The target was a CoA-binding domain-containing protein from Lentisphaera.

Target sequence (possibly a single domain of the protein): MKTTLIIGATPRPSSYANKAMLELEEHGHKTLLYNPLGRAIDDRKIHTEIAQISEPVDTITLYVRPARLQPIVEELIALKPKRIIFNPGTEDADIMQSFKDSEIEALEACTLVMLRTGQY

Starting nanobody, numbered sequentially along the chain: QVQLQESGGGLVQPGGSLRLSCAASGRISSNAVFSWFRQAPGKEREFVATAYRSSGTTFYADSVQGRFTVSRDNAKNTVYLQMNSLKPEDTAVYYCAIYNPPSSEELTEYWGQGTQVTVSS

Folding the sequences together gives this model.
């Protein structure tokens, strides 16, 4: 079980972030949800500030573009996750280097594919 | 729609090497992910290795780590599996699969027909 923070959680069923949330849970992982807009996803808790997250985070999975990620990079580093997954469309070489410099594994991968292939 | 063709299987002695190829045709996403799986007789299909088309990211099953290497030729939409130090337990039909991740709303997977690898003295 890997407690996973989803950056860009959304109620839209067609979004990859929503699909990843559901498949992570189906594979027995605890999900923590972050979106500054705070739109409800059924009865799930949505964090609108990274500081609201008080439990250990193993993995961060990104579903936001680099411009929206940049302001929270230092807060995410402070969570000290083991790894952070840059899903396609979220990659940025400088942001990825900031995580690597803090000894956090930065992966360019697809969370859904990792789950479906048993590599999560 | 995508079609996959595996090749390079055969009979080899323990300790030998083989190189498998998986050629993809059709519309291949720039974010495509190629995976190798294998299935031995009477066993469930198991993961072997993954190569991302657009990045250097690779994953290997523990049973093949250090012995198998996946590589890609994006111009030919082809992925390779170099298998070294082969053991009898590597005997299986090897399958290639492709996943087209998030540039579309749906993650679509396609499978090849498989190629037989037999490791026997």
């Amino acid at each position: 079980m890997k407690t996973t923070l989803i950056i860009g959680a959304t109620p839209r069923p067609s979004s990859y972030a929503n699909k990843a949330m559901l498949e992570l849970e189906e594979h027995g992982h605890k999900t923590l949800l972050y979106n500054p807009l705070g739109r409800a996803i059924d009865d799930r808790k949505i964090h609108t500030e990274i500081a609201q997250i008080s439990e250990p985070v193993d993995t961060i999975t990104l579903y936001v573009r680099p411009a929206r990620l940049q302001p929270i990079v230092e807060e995410l580093i402070a969570l000290k996750p083991k790894r952070i997954i840059f899903n396609p469309g979220t990659e940025d070489a400088d942001i990825m280097q900031s995580f690597k410099d803090s000894e956090i594994e930065a992966l360019e991968a697809c969370t859904l594919v990792m789950l479906r292939t048993g590599q999560y | 729609q995508v079609q996959l063709q595996e090749s390079g299987g055969g009979l080899v002695q323990p300790g030998g090497s083989l190189r498998l190829s998986c050629a993809a045709s059709g519309r291949i996403s720039s974010n495509a992910v190629f995976s190798w799986f294998r299935q031995a007789p009477g066993k469930e299909r198991e993961f072997v290795a993954t190569a991302y088309r657009s990045s250097g990211t690779t994953f290997y099953a523990d049973s093949v780590q250090g012995r198998f290497t996946v590589s890609r030729d994006n111009a030919k939409n082809t992925v390779y599996l170099q298998m070294n130090s082969l053991k009898p337990e590597d005997t299986a039909v090897y399958y290639c699969a492709i996943y087209n991740p998030p540039s579309s709303e749906e993650l679509t997977e396609y499978w090849g027909q498989g190629t037989q690898v037999t490791v026997s003295s």

All structures and binding outcomes described here were computed, and none was measured.

## Phe59 to Glu

Predicted affinity fell sharply when the binder's Phe59, in CDR2, was changed to Glu. The ring had rested against the target's Met114 and Gln119. The variant could not be placed reliably, but a charged carboxylate was probably a poor substitute for an aromatic ring beside methionine.

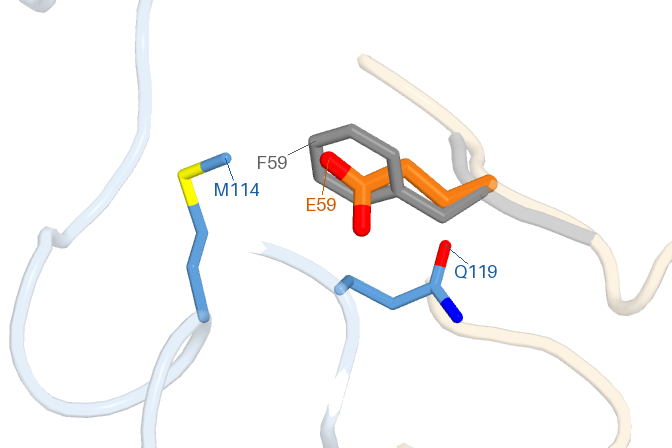
Phe59 to Glu overlaid on the earlier pose near target Met114 and Gln119, with the old side chain gray, the new one orange and target residues blue. These views use one predicted model apiece and draw its polar contacts as dashes; only those that persist from model to model count as bonds in the text.

## Leu107 to Val

Changing the binder's Leu107, in CDR3, to Val gave a far poorer predicted binder. Leucine had packed against the target's helical Leu112, Val113 and Arg116. No dependable pose emerged, although the shorter valine may have been unable to reach across this patch.

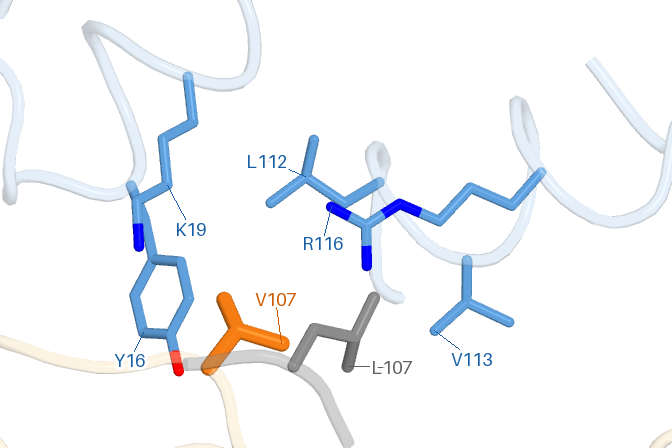
Binder Leu107 to Val, with target Tyr16, Lys19, Leu112, Val113 and Arg116.

## Asn31 to Val

With Asn31 of CDR1 mutated to Val, the nanobody was predicted to bind more weakly. Asparagine had lain against Pro88 in a target loop. The variant's position on the target was uncertain, but a small nonpolar side chain did not appear to be enough here.

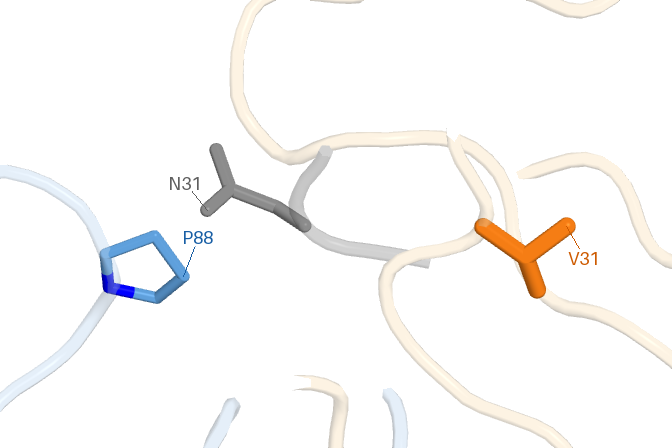
Asn31 to Val, overlaid on the earlier pose beside target Pro88.

## Ser104 to Phe

Mutating Ser104 of CDR3 to Phe lowered predicted affinity. Serine had hydrogen-bonded to the target's Tyr16 through its backbone. The bulky ring may have disturbed the loop, though the modelled pose was too uncertain to show this.

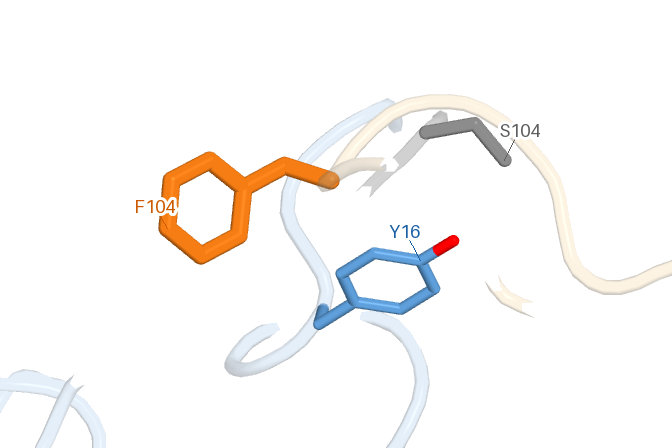
Ser104 to Phe, overlaid on the earlier pose beside target Tyr16.

## Asn31 to Trp

Asn31 to Trp, in CDR1, gave a better predicted binder. Like asparagine, tryptophan contacted the target's Pro88. Aromatic rings stack well on proline, so the broad indole probably covered it better than either asparagine or valine could. Trp31 was carried forward in the running best.

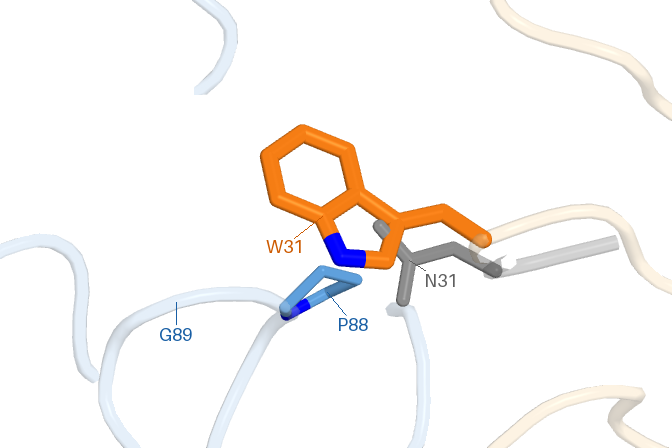
Asn31 to Trp, with target Pro88 and Gly89.

## Ser104 to Pro

The variant with Ser104 of CDR3 changed to Pro was predicted to bind far more weakly. Proline packed against the target's Tyr16, which serine only grazed in the running best. However, the binder's Tyr52, Glu105 and Leu107 lost packing with the target's Cys110, Ser14 and Arg116, respectively. Together with the Phe result, this suggested that the loop needed a small, flexible residue here.

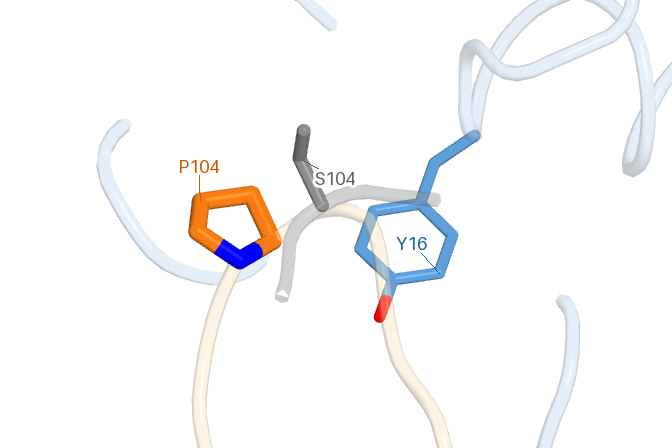
Ser104 to Pro, with target Tyr16.

## Pro101 to Leu

Predicted affinity rose when Pro101 of CDR3 became Leu. Proline had only brushed the target's Tyr16, whereas leucine packed against Cys110. The binder's Glu106 gained a salt bridge with the target's Lys19, while its Glu105 traded contacts with Ser14 and Lys19 for a backbone hydrogen bond to Tyr16. Removing proline's constraint may have let the loop settle more favorably. Leu101 joined the running best.

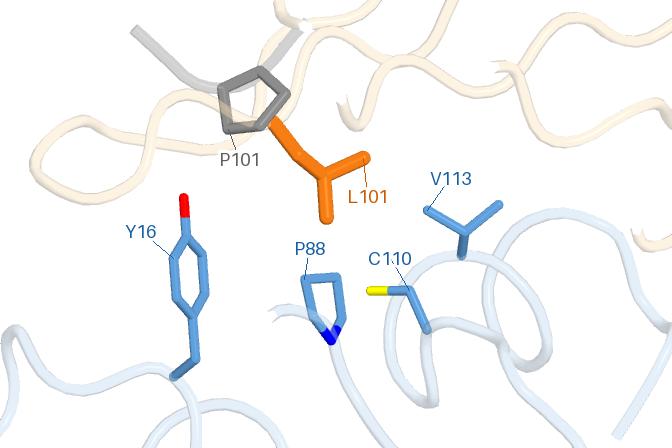
Pro101 to Leu, with target Tyr16, Pro88, Cys110 and Val113.

## Phe59 to Val

Phe59 to Val, in CDR2, was inferior by the score. Phenylalanine had spanned the target's Ala109, Met114 and Gln119, but valine reached only Gln119. The binder also lost Ser55's hydrogen bond to the target's Glu108 backbone and Glu106's salt bridge, although Leu101 gained contact with target Tyr16. The position seemed to require size as well as nonpolar character.

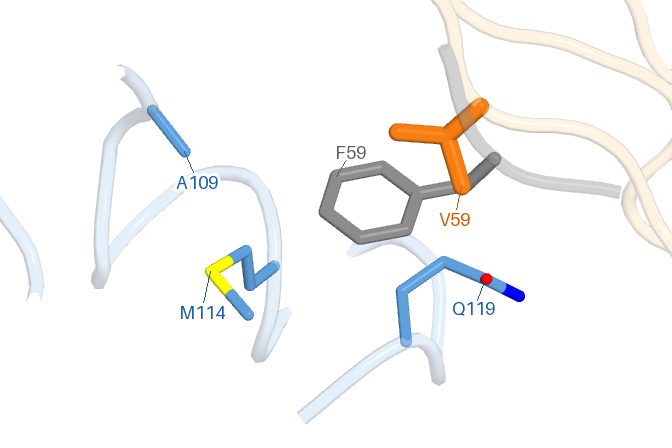
Phe59 to Val, with target Ala109, Met114 and Gln119.

## Leu101 to Val

Replacing Leu101 of CDR3 with Val left predicted affinity about the same. Valine kept the contact with the target's Cys110 and added Tyr16, while the salt bridge from binder Glu106 to target Lys19 disappeared. Neither that bridge nor leucine's length appeared essential. The running best kept Leu101.

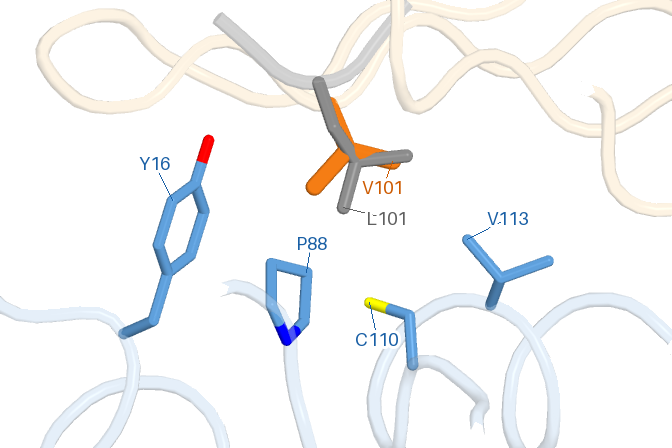
Leu101 to Val, with target Tyr16, Pro88, Cys110 and Val113.

## Tyr99 to Arg

A far poorer predicted binder resulted from changing Tyr99 of CDR3 to Arg. Tyrosine had covered Val113, Arg116 and Thr117 on the target helix, and arginine retained only Val113. The framework's Phe37 also lost Thr117, and other CDR3 contacts shifted. The likely costs were the missing aromatic surface and a positive charge near the target's Arg116.

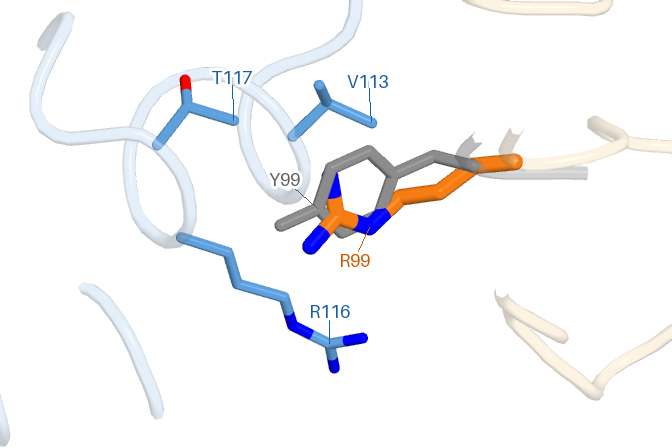
Tyr99 to Arg, with target Val113, Arg116 and Thr117.

## Leu107 to Ile

With Ile in place of Leu107 in CDR3, the variant was predicted to bind about as tightly as the running best. Leucine had contacted the target's Val113 and Arg116, while isoleucine contacted Tyr16, Leu112 and Arg116. Isoleucine branches like valine but is as large as leucine, suggesting that size mattered more than branching. The mutation was not retained.

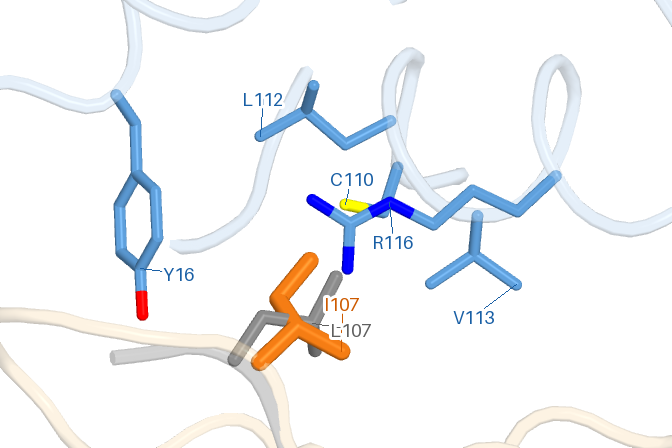
Binder Leu107 to Ile, with target Tyr16, Cys110, Leu112, Val113 and Arg116.

## Ser35 to His

Ser35 to His, in CDR1, reduced predicted affinity. Histidine packed against the target's Thr117, which serine had scarcely reached, but the binder's Tyr99 lost its own contact with that residue. Backbone hydrogen bonds from CDR3 also rearranged. The imidazole may have crowded out a more useful contact than it supplied.

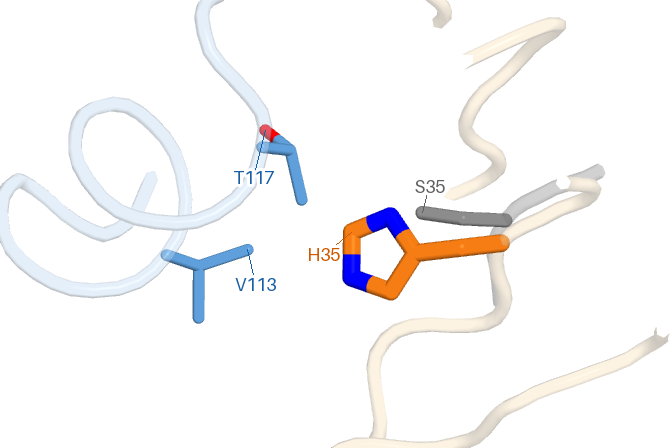
Ser35 to His, with target Val113 and Thr117.

## Pro102 to Val

Mutating Pro102 of CDR3 to Val produced a comparable predicted binder. Proline's backbone had hydrogen-bonded to the target's Tyr16; valine made only marginal contact, and the binder's Ser103 formed such a bond instead. The binder's Glu105 left Tyr16 for a salt bridge with target Arg12 and a hydrogen bond to Ser14, while Glu106 lost its bridge. These exchanges apparently balanced, and the running best was unchanged.

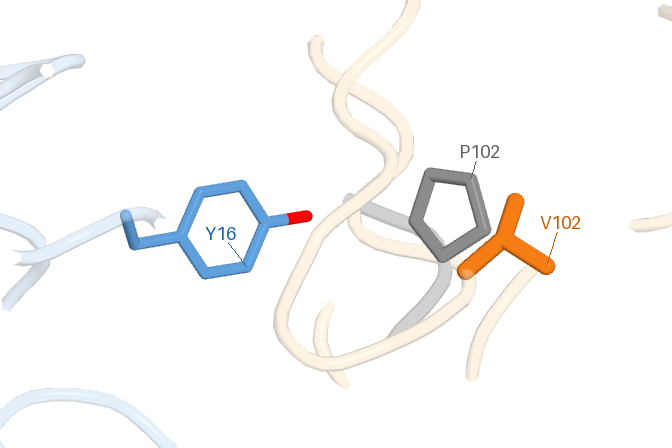
Pro102 to Val, with target Tyr16.

## Leu101 to Ala

Leu101 to Ala, in CDR3, was roughly equivalent by the score. Alanine gave up the target's Cys110 and only skimmed Tyr16, and the loop's polar contacts were reshuffled. Since Leu, Val and Ala performed alike, the earlier gain probably came from removing proline more than from added packing. Leu101 remained in the running best.

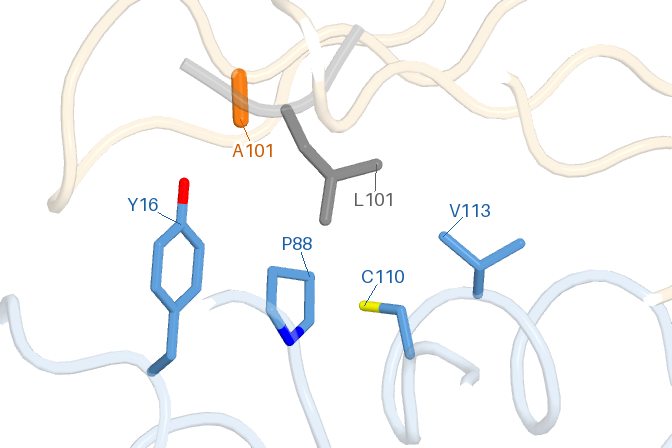
Leu101 to Ala, with target Tyr16, Pro88, Cys110 and Val113.

## Thr57 to Arg

When Thr57 of CDR2 was changed to Arg, predicted affinity dropped steeply. Threonine had hydrogen-bonded to the backbone of Glu108 in a target strand, whereas arginine lay against the target's Leu107. The binder's Ser55 lost its bond to the same backbone, and Phe59 lost target Met114. Added packing by Trp31 and Leu101 did not compensate, suggesting that CDR2 relied on short polar side chains to hold the strand.

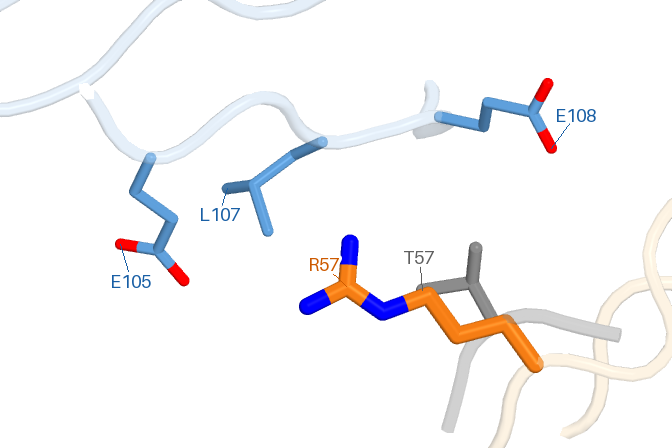
Thr57 to Arg, with the target's Glu105, Leu107 and Glu108.

## Pro102 to Thr

With Pro102 of CDR3 changed to Thr, the variant was predicted to bind much more tightly. Threonine preserved the backbone hydrogen bond to the target's Tyr16. The binder's Trp31 gained packing with target Gly89, and Leu101 with Tyr16. Its Glu105 exchanged a bond to Tyr16 for a salt bridge with Arg12, while Glu106 lost its bridge to Lys19.

The similarly shaped valine had also brought the Arg12 bridge, without a predicted gain. Threonine's hydroxyl may therefore have favored a better loop conformation, though the contacts did not establish how. Thr102 was carried forward in the running best.

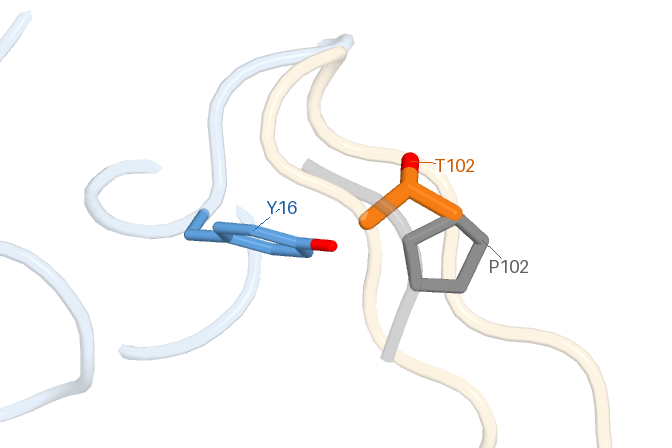
Pro102 to Thr, with target Tyr16.

## Leu107 to Pro

Leu107 to Pro, in CDR3, was greatly inferior by the score. Leucine had packed against the target's Leu112 and Arg116; proline kept Leu112 but exchanged Arg116 for Tyr16. The Gly89, Tyr16 and Arg12 contacts gained with Thr102 were lost, and the binder's Glu106 approached the like-charged Glu23 of the target. Proline probably lacked reach, as valine had, and may also have distorted the loop.

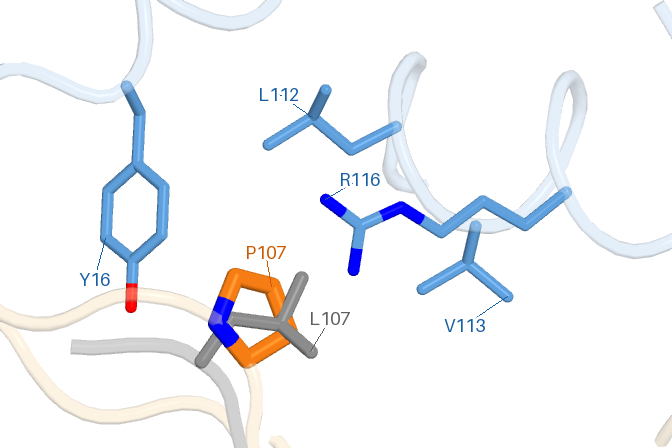
Binder Leu107 to Pro, with target Tyr16, Leu112, Val113 and Arg116.

## Ser55 to Asn

Predicted affinity changed little when Ser55 of CDR2 became Asn. Both residues rested against the target's Glu108, consistent with a site that accepted either small polar side chain. The running best kept Ser55.

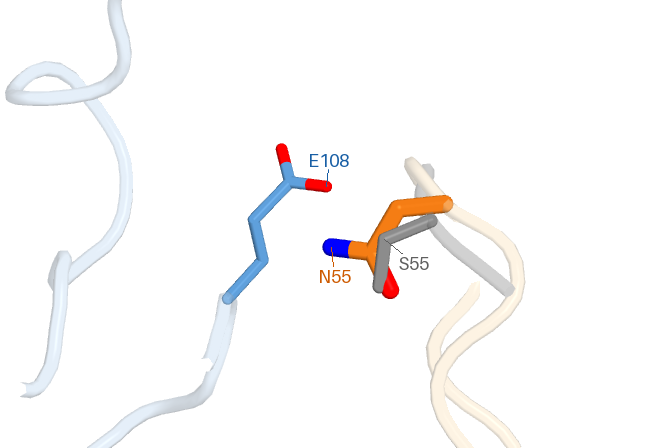
Ser55 to Asn, with target Glu108.

## The best design and the target's preferences

The best design overall carried Asn31 to Trp, Pro101 to Leu and Pro102 to Thr. It had a confidently modelled interface and was predicted to bind much more tightly than the starting nanobody.

Final sequence: QVQLQESGGGLVQPGGSLRLSCAASGRISSWAVFSWFRQAPGKEREFVATAYRSSGTTFYADSVQGRFTVSRDNAKNTVYLQMNSLKPEDTAVYYCAIYNLTSSEELTEYWGQGTQVTVSS

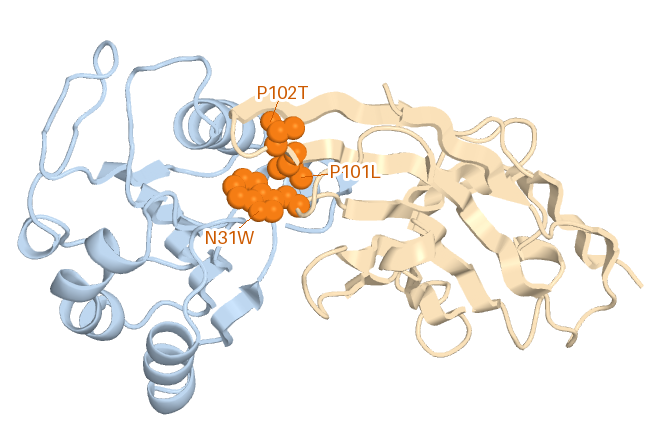
The whole final complex, with the target pale blue, the binder pale orange and side chains that differ from the start as orange spheres.

The predictions favored broad aromatic and nonpolar coverage of the target helix spanning Leu112 to Thr117. On the binder, this meant aromatic rings at 59 and 99 and Leu or Ile at 107, supported by Val33, Phe37 and Phe47, which were not varied. They also favored a large aromatic at binder position 31, over the target's Pro88 and Gly89. Along the target strand at Glu108, short polar residues were preferred: Thr at 57, and Ser or Asn at 55.

Near the target's Tyr16, the predictions favored Leu, Val or Ala over proline at binder position 101, Thr at 102 and Ser at 104. The binder's Glu105 and Glu109 formed salt bridges with the target's Arg12 and Arg116 in the final model, but their contributions were not tested directly.

The binder mutations that the predictions disfavored were charged replacements at 57, 59 and 99, valine at 31, 59 and 107, bulky rings at 35 and 104, and proline at 104 and 107.